# Side-chain replacements in a minibinder against a Helotiales Myb-like protein

The binder covers one face of a helix in a Myb-like domain-containing protein from Helotiales, along with part of a nearby loop. Small and uncharged side chains line this face, and lysines and an arginine flank it. The binder, an 86-residue miniprotein, meets it with its first two helices. All structures and binding outcomes here come from computation, and none is measured.

Target sequence: MVGPSGGAPSVVGLEGMPAPAPRPRGPKLKFTPEDDALLVDLKENKSLTWKQIAEFFPGRSSGTLQVRYCTKLKAKTTQWTEETIQKLRTALHDYEQEKWRIVAQKVGTGFTSAACKDKARELSEL

Starting binder: SREANRRHAEDTVRVVRGNIRQMERRARRLAAMPDSPRVRRLLQALINEASDIRDDLVDFRKKIPHPGITEKIRQLQELIAMVQAM

Modelled complex:
Amino acid sequence: MVGPSGGAPSVVGLEGMPAPAPRPRGPKLKFTPEDDALLVDLKENKSLTWKQIAEFFPGRSSGTLQVRYCTKLKAKTTQWTEETIQKLRTALHDYEQEKWRIVAQKVGTGFTSAACKDKARELSEL
Amino acid sequence: SREANRRHAEDTVRVVRGNIRQMERRARRLAAMPDSPRVRRLLQALINEASDIRDDLVDFRKKIPHPGITEKIRQLQELIAMVQAM
């Protein structure tokens, strides 16, 4: 148990998280392709803060990680293709269905997702 | 696109500016401490970090030229020289 006083809990070791990078050796803290891949994964797929990301890179500061990401790893543009647009449409549809399932569960007493959605639309029309 | 590149360069400048300020504060704190092998190691680590950031910006500028990036490269070179003179 290291650093017990006042610190936010680390996400290192939590289920679904990758292993930390090895501490870099030598005076220059060069990034390997594996380091870069880990950095991208933590930032883009896990949506961690820079403070949290730094815990996966012993011997590196959050500032140097942020600069590396911004200068070399962050995609400048994301190009929408027919495939990715369709994935977006499907994800939005699936989320909307899940929303009304959850709402109906919270309302209880047998109101269906469809009934909750219809009533919500009616209330928004006032 | 040129607008996306310009925005990317400006965001990068903002990130690097914050990092330079923090490195300058670290340099001032270390300069105020008694000379020791530990202080010298920390100064060398600072030089290495600034050099790594400068090198990243040089590569970035090859793809996205921008006056703000050139200025940050210059500021990092000055910071390195200042710390080396300590």
């Amino acid at each position: 148990m290291v650093g017990p006083s006042g610190g936010a809990p680390s996400v290192v070791g939590l289920e679904g998280m990758p292993a930390p990078a090895p501490r870099p050796r030598g005076p220059k803290l060069k990034f390997t392709p594996e380091d870069d891949a880990l950095l991208v994964d933590l930032k883009e797929n896990k949506s961690l803060t820079w403070k949290q990301i730094a815990e996966f890179f012993p011997g590196r500061s959050s500032g140097t990680l942020q600069v590396r990401y911004c200068t070399k790893l962050k995609a400048k543009t994301t190009q929408w293709t027919e495939e990715t647009i369709q994935k977006l449409r499907t994800a939005l549809h699936d989320y909307e269905q899940e929303k009304w399932r959850i709402v109906a569960q919270k309302v209880g007493t047998g109101f269906t997702s469809a009934a909750c959605k219809d009533k919500a639309r009616e209330l928004s029309e006032l | 696109s040129r607008e996306a590149n310009r925005r990317h360069a400006e965001d990068t400048v903002r990130v690097v500016r914050g990092n330079i300020r923090q490195m300058e504060r670290r340099a001032r704190r270390l300069a105020a401490m008694p000379d020791s092998p530990r202080v010298r190691r920390l100064l060398q680590a600072l030089i290495n970090e600034a050099s790594d950031i400068r090198d990243d910006l040089v590569d970035f500028r090859k793809k996205i030229p921008h006056p703000g990036i050139t200025e940050k490269i210059r500021q990092l070179q000055e910071l390195i020289a200042m710390v080396q003179a300590m």

Every replacement is in the binder. Each mutant is compared with the parent sequence, meaning the best design up to that point.

## p.Asp59Glu

Asp59, in the binder's second helix, lies against target Lys72 and forms a salt bridge with it. Lengthening it to glutamate leaves predicted binding about the same. Glu59 only grazes Lys72, and binder Asn48 loses its hydrogen bond to the backbone of target Pro27, suggesting that neither interaction is essential.

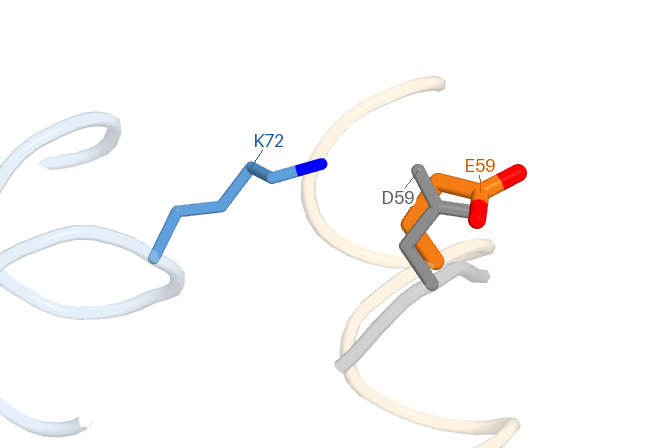
Close-up of p.Asp59Glu and target Lys72, with the old side chain in gray, the new one in orange and the target in blue. Each close-up shows one of several predicted models, with close polar atoms joined by dashes; the text counts only contacts that most of the models share.

## p.Val16Phe

Val16, in the first helix, rests against target Val67. With phenylalanine here, predicted binding is far weaker. The mutant cannot be placed reliably on the target, possibly because an aromatic ring is too large for the space between the helices.

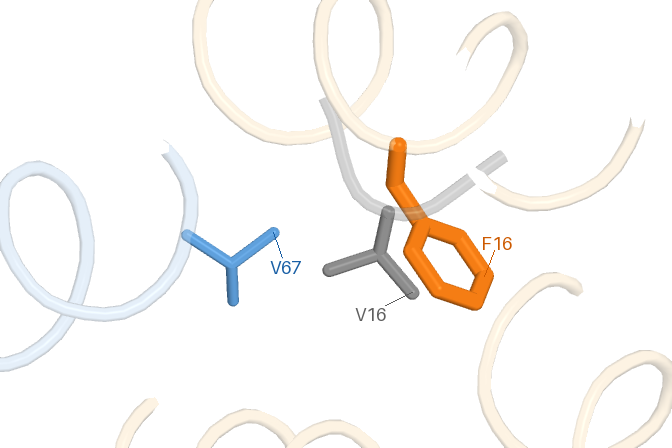
Position 16 in p.Val16Phe, shown with target Val67.

## p.Glu49His

Glu49, in the second helix, contacts target Thr64. The histidine mutant is predicted to bind more weakly. His49 keeps that contact and adds a hydrogen bond to Thr64, so the contacts do not explain the decline. Losing a negative charge near a basic target may contribute.

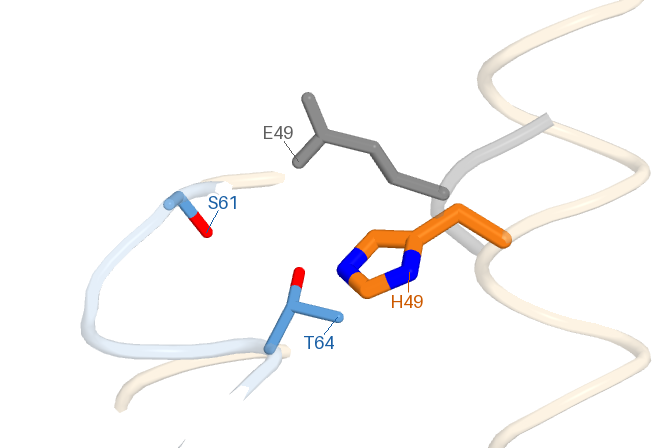
The p.Glu49His replacement beside target Ser61 and Thr64.

## p.Asp52Ala

Asp52, in the second helix, forms a salt bridge with target Lys28. Alanine is predicted to strengthen binding, and this mutant becomes the parent sequence. Ala52 only brushes target Lys28 and Leu29, and the hydrogen bond from binder Asn48 to Pro27 disappears. Alanine favors helices and is easier to strip of water than aspartate, which may outweigh the lost ion pair.

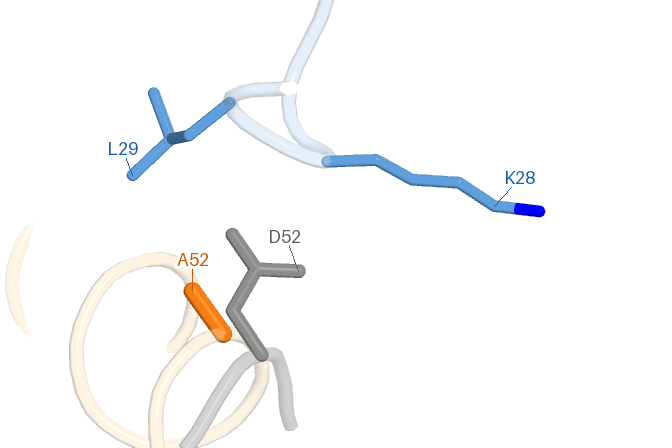
The p.Asp52Ala replacement with target Lys28 and Leu29.

## p.Glu3Ile + p.Arg7Glu

Glu3 and Arg7, early in the first helix, have no persistent contact with the target. The pair of replacements is predicted to be tolerated, with no gain. Neither new residue engages the target, which probably explains why removing one charge and reversing another matters so little.

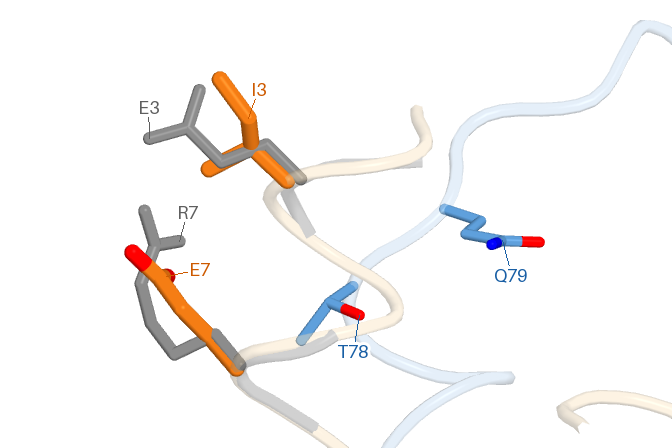
Both p.Glu3Ile and p.Arg7Glu, drawn with target Thr78 and Gln79.

## p.Phe60His

Phe60, in the second helix, lies against target Thr71. Histidine is predicted to weaken binding. His60 still reaches Thr71, but its smaller, more polar ring probably covers the threonine's methyl group less favorably.

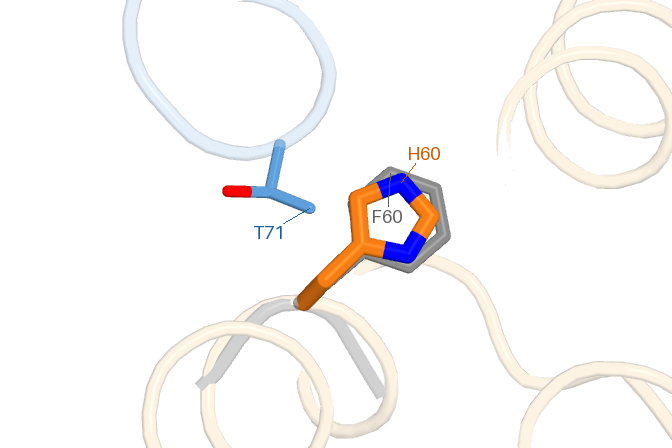
The p.Phe60His replacement next to target Thr71.

## p.Ser1Thr

Ser1, at the binder's amino terminus, hydrogen-bonds to target Gln79. The threonine mutant is predicted to bind about as well as the parent sequence. Thr1 makes no lasting contact, so this terminal hydrogen bond appears dispensable.

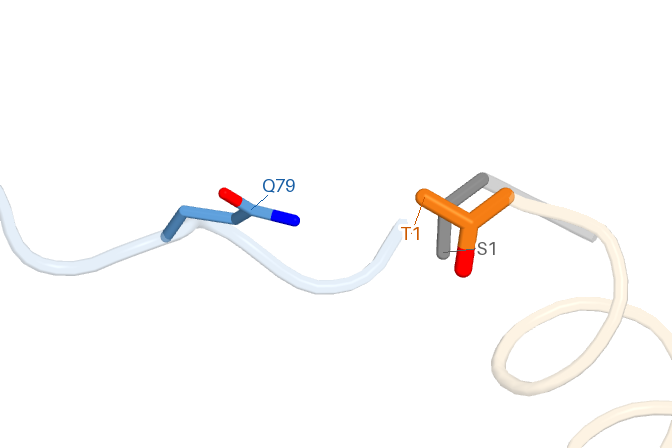
Position 1 in p.Ser1Thr, shown with target Gln79.

## p.Ala52Gly + p.Asp56Asn

Ala52 lightly contacts target Lys28 and Leu29, while Asp56, one helical turn along, forms a salt bridge with target Arg68. The double mutant is predicted to bind worse. Gly52 loses contact with the target, and Asn56 trades the salt bridge for contacts with Val67 and Thr71, including a hydrogen bond to the latter. Binder Glu49 and Ile53 both lose contact with target Thr64. Glycine may destabilize the helix, but the two effects cannot be separated.

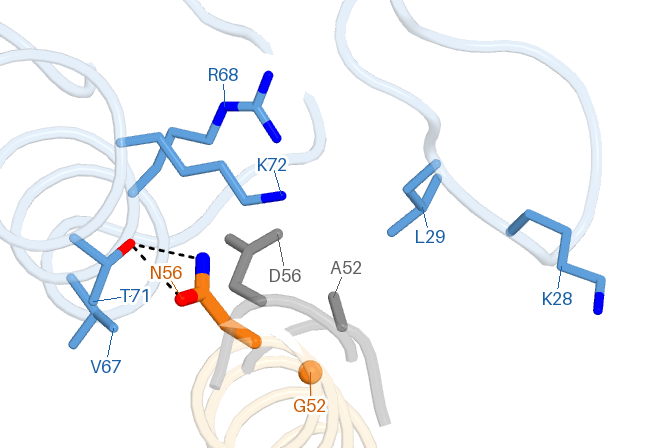
The p.Ala52Gly and p.Asp56Asn replacements among target Lys28, Leu29, Val67, Arg68, Thr71 and Lys72.

## p.Asp56Tyr + p.Leu57Met

Asp56 pairs with target Arg68, and its neighbor Leu57 just reaches target Thr71. Predicted binding is essentially unchanged, so the parent sequence stays. Tyr56 spreads across Val67, Arg68 and Thr71, while Met57 remains marginal. Binder Asn19 exchanges its contact with target Gly63 for a hydrogen bond to Gln66. The ring's packing may compensate for the missing salt bridge.

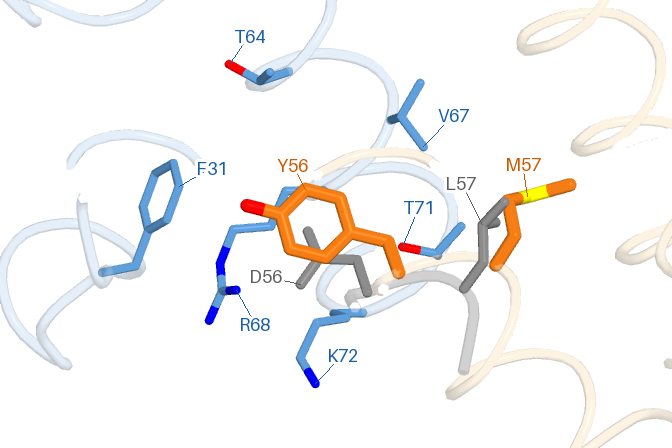
The p.Asp56Tyr and p.Leu57Met replacements with target residues including Val67, Arg68 and Thr71.

## p.Val16Ile

Val16 sits against target Val67, and isoleucine enlarges it by one carbon. The replacement is predicted to be damaging. Ile16 keeps the contact, but binder Ile53 loses target Thr64, and contacts gained by binder Asn48 and Asp56 do not compensate. Together with the phenylalanine result, this suggests that position 16 has little spare room.

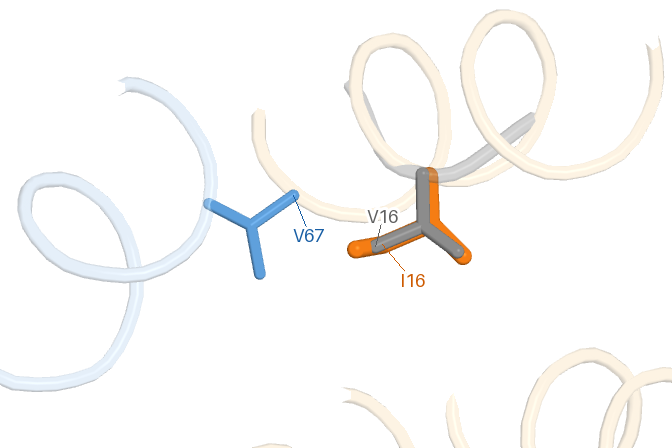
The p.Val16Ile replacement facing target Val67.

## p.Ser1Tyr + p.Asp56Glu

Ser1 hydrogen-bonds to target Gln79, and Asp56 forms its salt bridge with target Arg68. For this combination, predicted binding is weaker. Tyr1 has no stable partner. Glu56 retains the salt bridge, contacts Val67, Arg68 and Thr71, and hydrogen-bonds to Thr71. Placing a carboxylate against nonpolar Val67 may be costly, although the effect of Glu56 is not isolated from that of Tyr1.

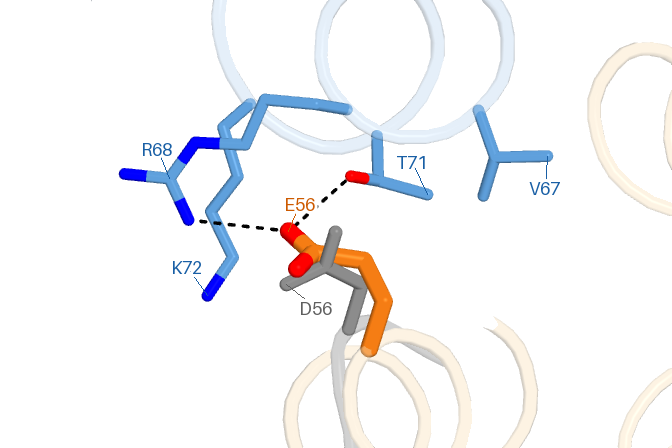
The p.Asp56Glu replacement with target Val67, Arg68, Thr71 and Lys72.

## p.Glu49Arg

In the parent sequence, Glu49 hydrogen-bonds to target Ser61 and contacts Thr64. Arginine is predicted to weaken binding greatly. Arg49 merely skims Ser61, Gly63 and Thr64, and binder Ile53 also loses Thr64. Both replacements at position 49 remove the acid, and the more harmful one adds a long, positive side chain that probably suits this basic target poorly.

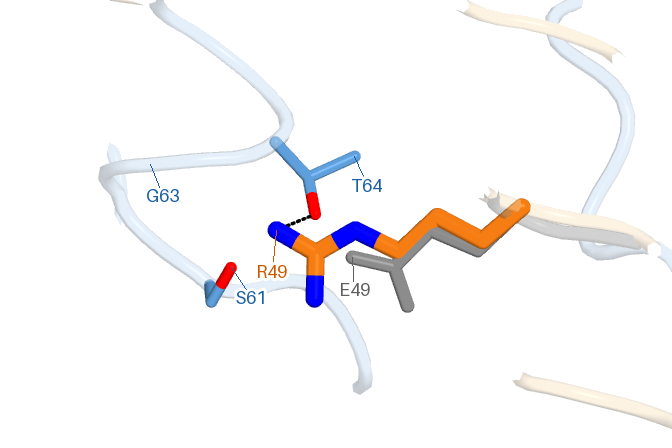
The p.Glu49Arg replacement near target Ser61, Gly63 and Thr64, with the old binder laid onto the new pose.

## p.Asp59Tyr + p.Phe60Asn

Asp59 forms a salt bridge with target Lys72, and Phe60 covers target Thr71. This mutant is predicted to bind much more weakly. Tyr59 and Asn60 touch the same partners, but the ion pair and the phenyl ring are gone. The earlier histidine result makes added polarity at position 60 a likely cause, though Tyr59 may contribute.

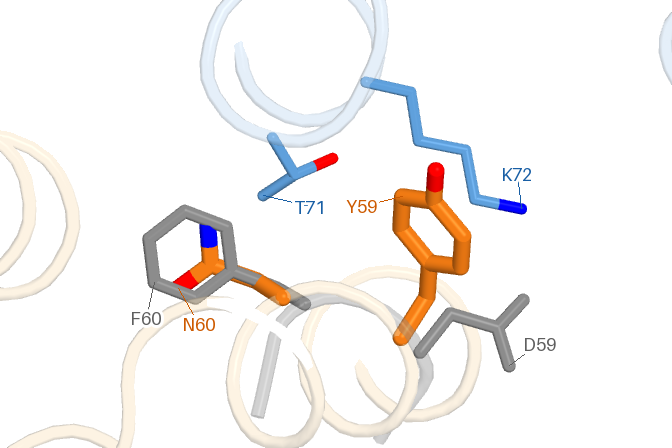
Both p.Asp59Tyr and p.Phe60Asn, shown with target Thr71 and Lys72.

## p.Thr12Val + p.Asp56Leu

Thr12, in the first helix, contacts target Cys70, while Asp56 pairs with target Arg68. The double mutant is predicted to bind more tightly and becomes the parent sequence. Val12 contacts both Cys70 and Thr71, and Leu56 lies against Val67 and Arg68 without a salt bridge. Elsewhere, binder Val15 gains target Cys70, Asn19 hydrogen-bonds to target Gln66, and Glu49 shifts from target Thr64 toward Ser61. Nonpolar side chains plausibly match the middle of this face better, but neither replacement can be credited alone.

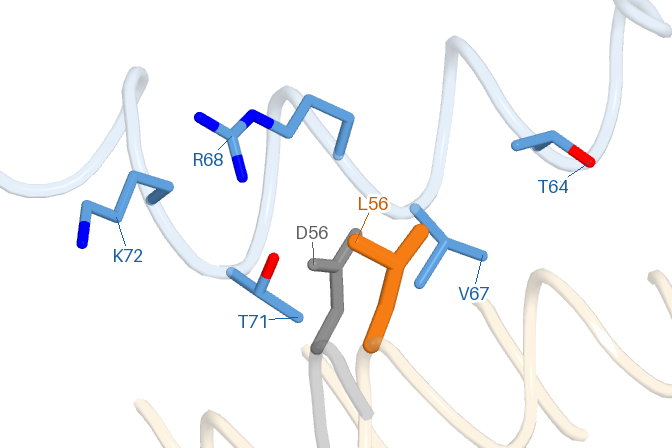
The p.Asp56Leu replacement amid target Thr64, Val67, Arg68, Thr71 and Lys72.

## p.Ile53Phe + p.Leu56Gln

Ile53, in the second helix, fits against target Gly63, Thr64 and Val67, and Leu56 covers Val67 and Arg68. Together the replacements are predicted to be severely damaging. Phe53 keeps the same partners, whereas Gln56 makes only glancing contact with Phe31, Val67, Arg68 and Thr71. Binder Asn19 loses its hydrogen bond to Gln66, and Glu49 its packing against Ser61. Extra bulk at position 53, polarity at position 56, or both could be responsible.

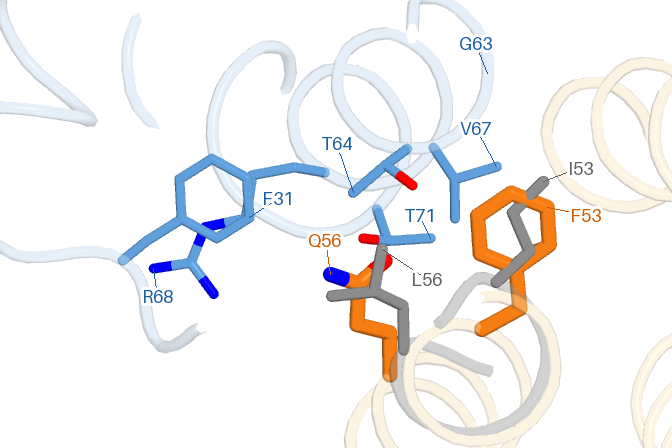
The p.Ile53Phe and p.Leu56Gln replacements with target residues including Gly63, Thr64, Val67 and Arg68.

## p.Ala4Gly

Ala4, near the start of the first helix, has no regular partner on the target. Glycine has no appreciable effect on predicted binding. Gly4 also stays clear of the target, and any added flexibility is probably too peripheral to matter.

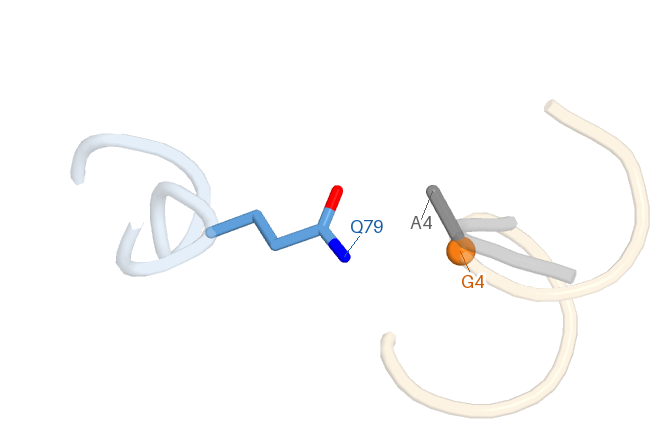
Position 4 in p.Ala4Gly, drawn with target Gln79.

## p.Leu57Thr

Leu57, in the second helix, makes only slight contact with target Val67 and Thr71. With threonine, predicted binding is much weaker. No dependable bound arrangement emerges. Since methionine is tolerated here in an earlier double mutant, a sizable nonpolar side chain may be needed to support the binder's own helices, a role that a small, polar, beta-branched residue fills poorly.

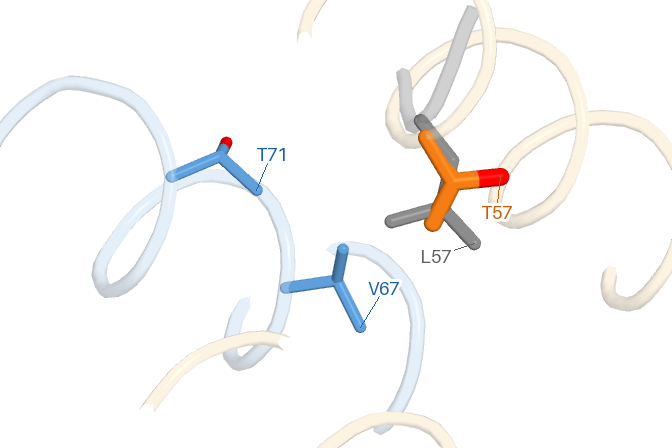
The p.Leu57Thr replacement with target Val67 and Thr71, the mutant laid onto the earlier design's pose.

## p.Val12Met

Val12 nestles against target Cys70 and Thr71. The methionine mutant is predicted to bind worse. Met12 touches the same residues, so the contacts offer no explanation, although a long, flexible side chain may fit less neatly than valine.

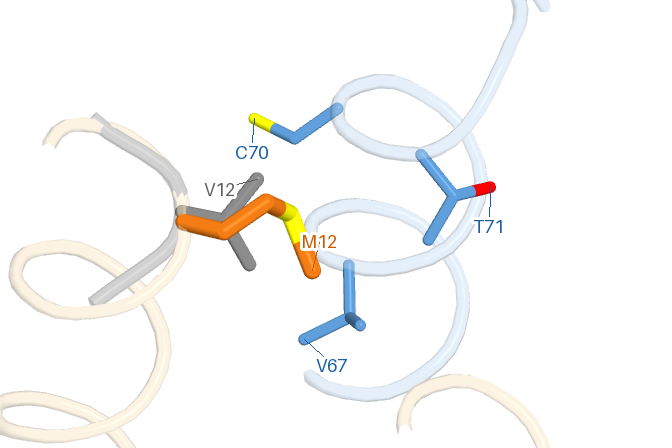
The p.Val12Met replacement beside target Val67, Cys70 and Thr71.

## The resulting design

The best design carries p.Thr12Val + p.Asp52Ala + p.Asp56Leu. It is predicted to bind far more tightly than the starting binder, and its interface is modelled with confidence.

Final binder: SREANRRHAEDVVRVVRGNIRQMERRARRLAAMPDSPRVRRLLQALINEASAIRDLLVDFRKKIPHPGITEKIRQLQELIAMVQAM

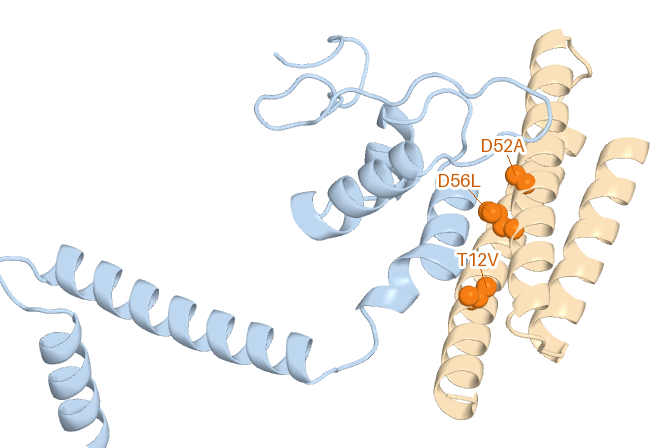
The whole final complex, with the target in pale blue, the binder in pale orange and side chains that differ from the start as orange spheres.

## What the target asks of a binder

The predictions favor a close-fitting nonpolar center over target Val67, Cys70 and Thr71. Binder positions 12, 15, 16, 53, 56 and 60 supply it. Valine is preferred to the larger residues tried at 12 and 16, and phenylalanine to histidine at 60. Isoleucine at 53 and leucine at 56 are also favored, though that evidence comes from paired replacements. Alanine suits position 52, and position 57 appears to need a sizable nonpolar residue despite its slight contact with the target.

Polar contacts border this center. Binder His8 hydrogen-bonds to the backbone of target Cys70, Asp11 pairs with Lys74, Asn19 bonds to Gln66, and Glu49 bonds to Ser61. Of these binder residues, only Glu49 is probed by replacement, and the acid is favored. The changes tried at positions 1, 3, 4 and 7 bring no predicted gain.

The predictions argue against added bulk at 12 or 16, polar residues at 57 or 60, and positive charge at 49. They also caution against keeping a salt bridge for its own sake, since the best design gives up those from positions 52 and 56 to target Lys28 and Arg68.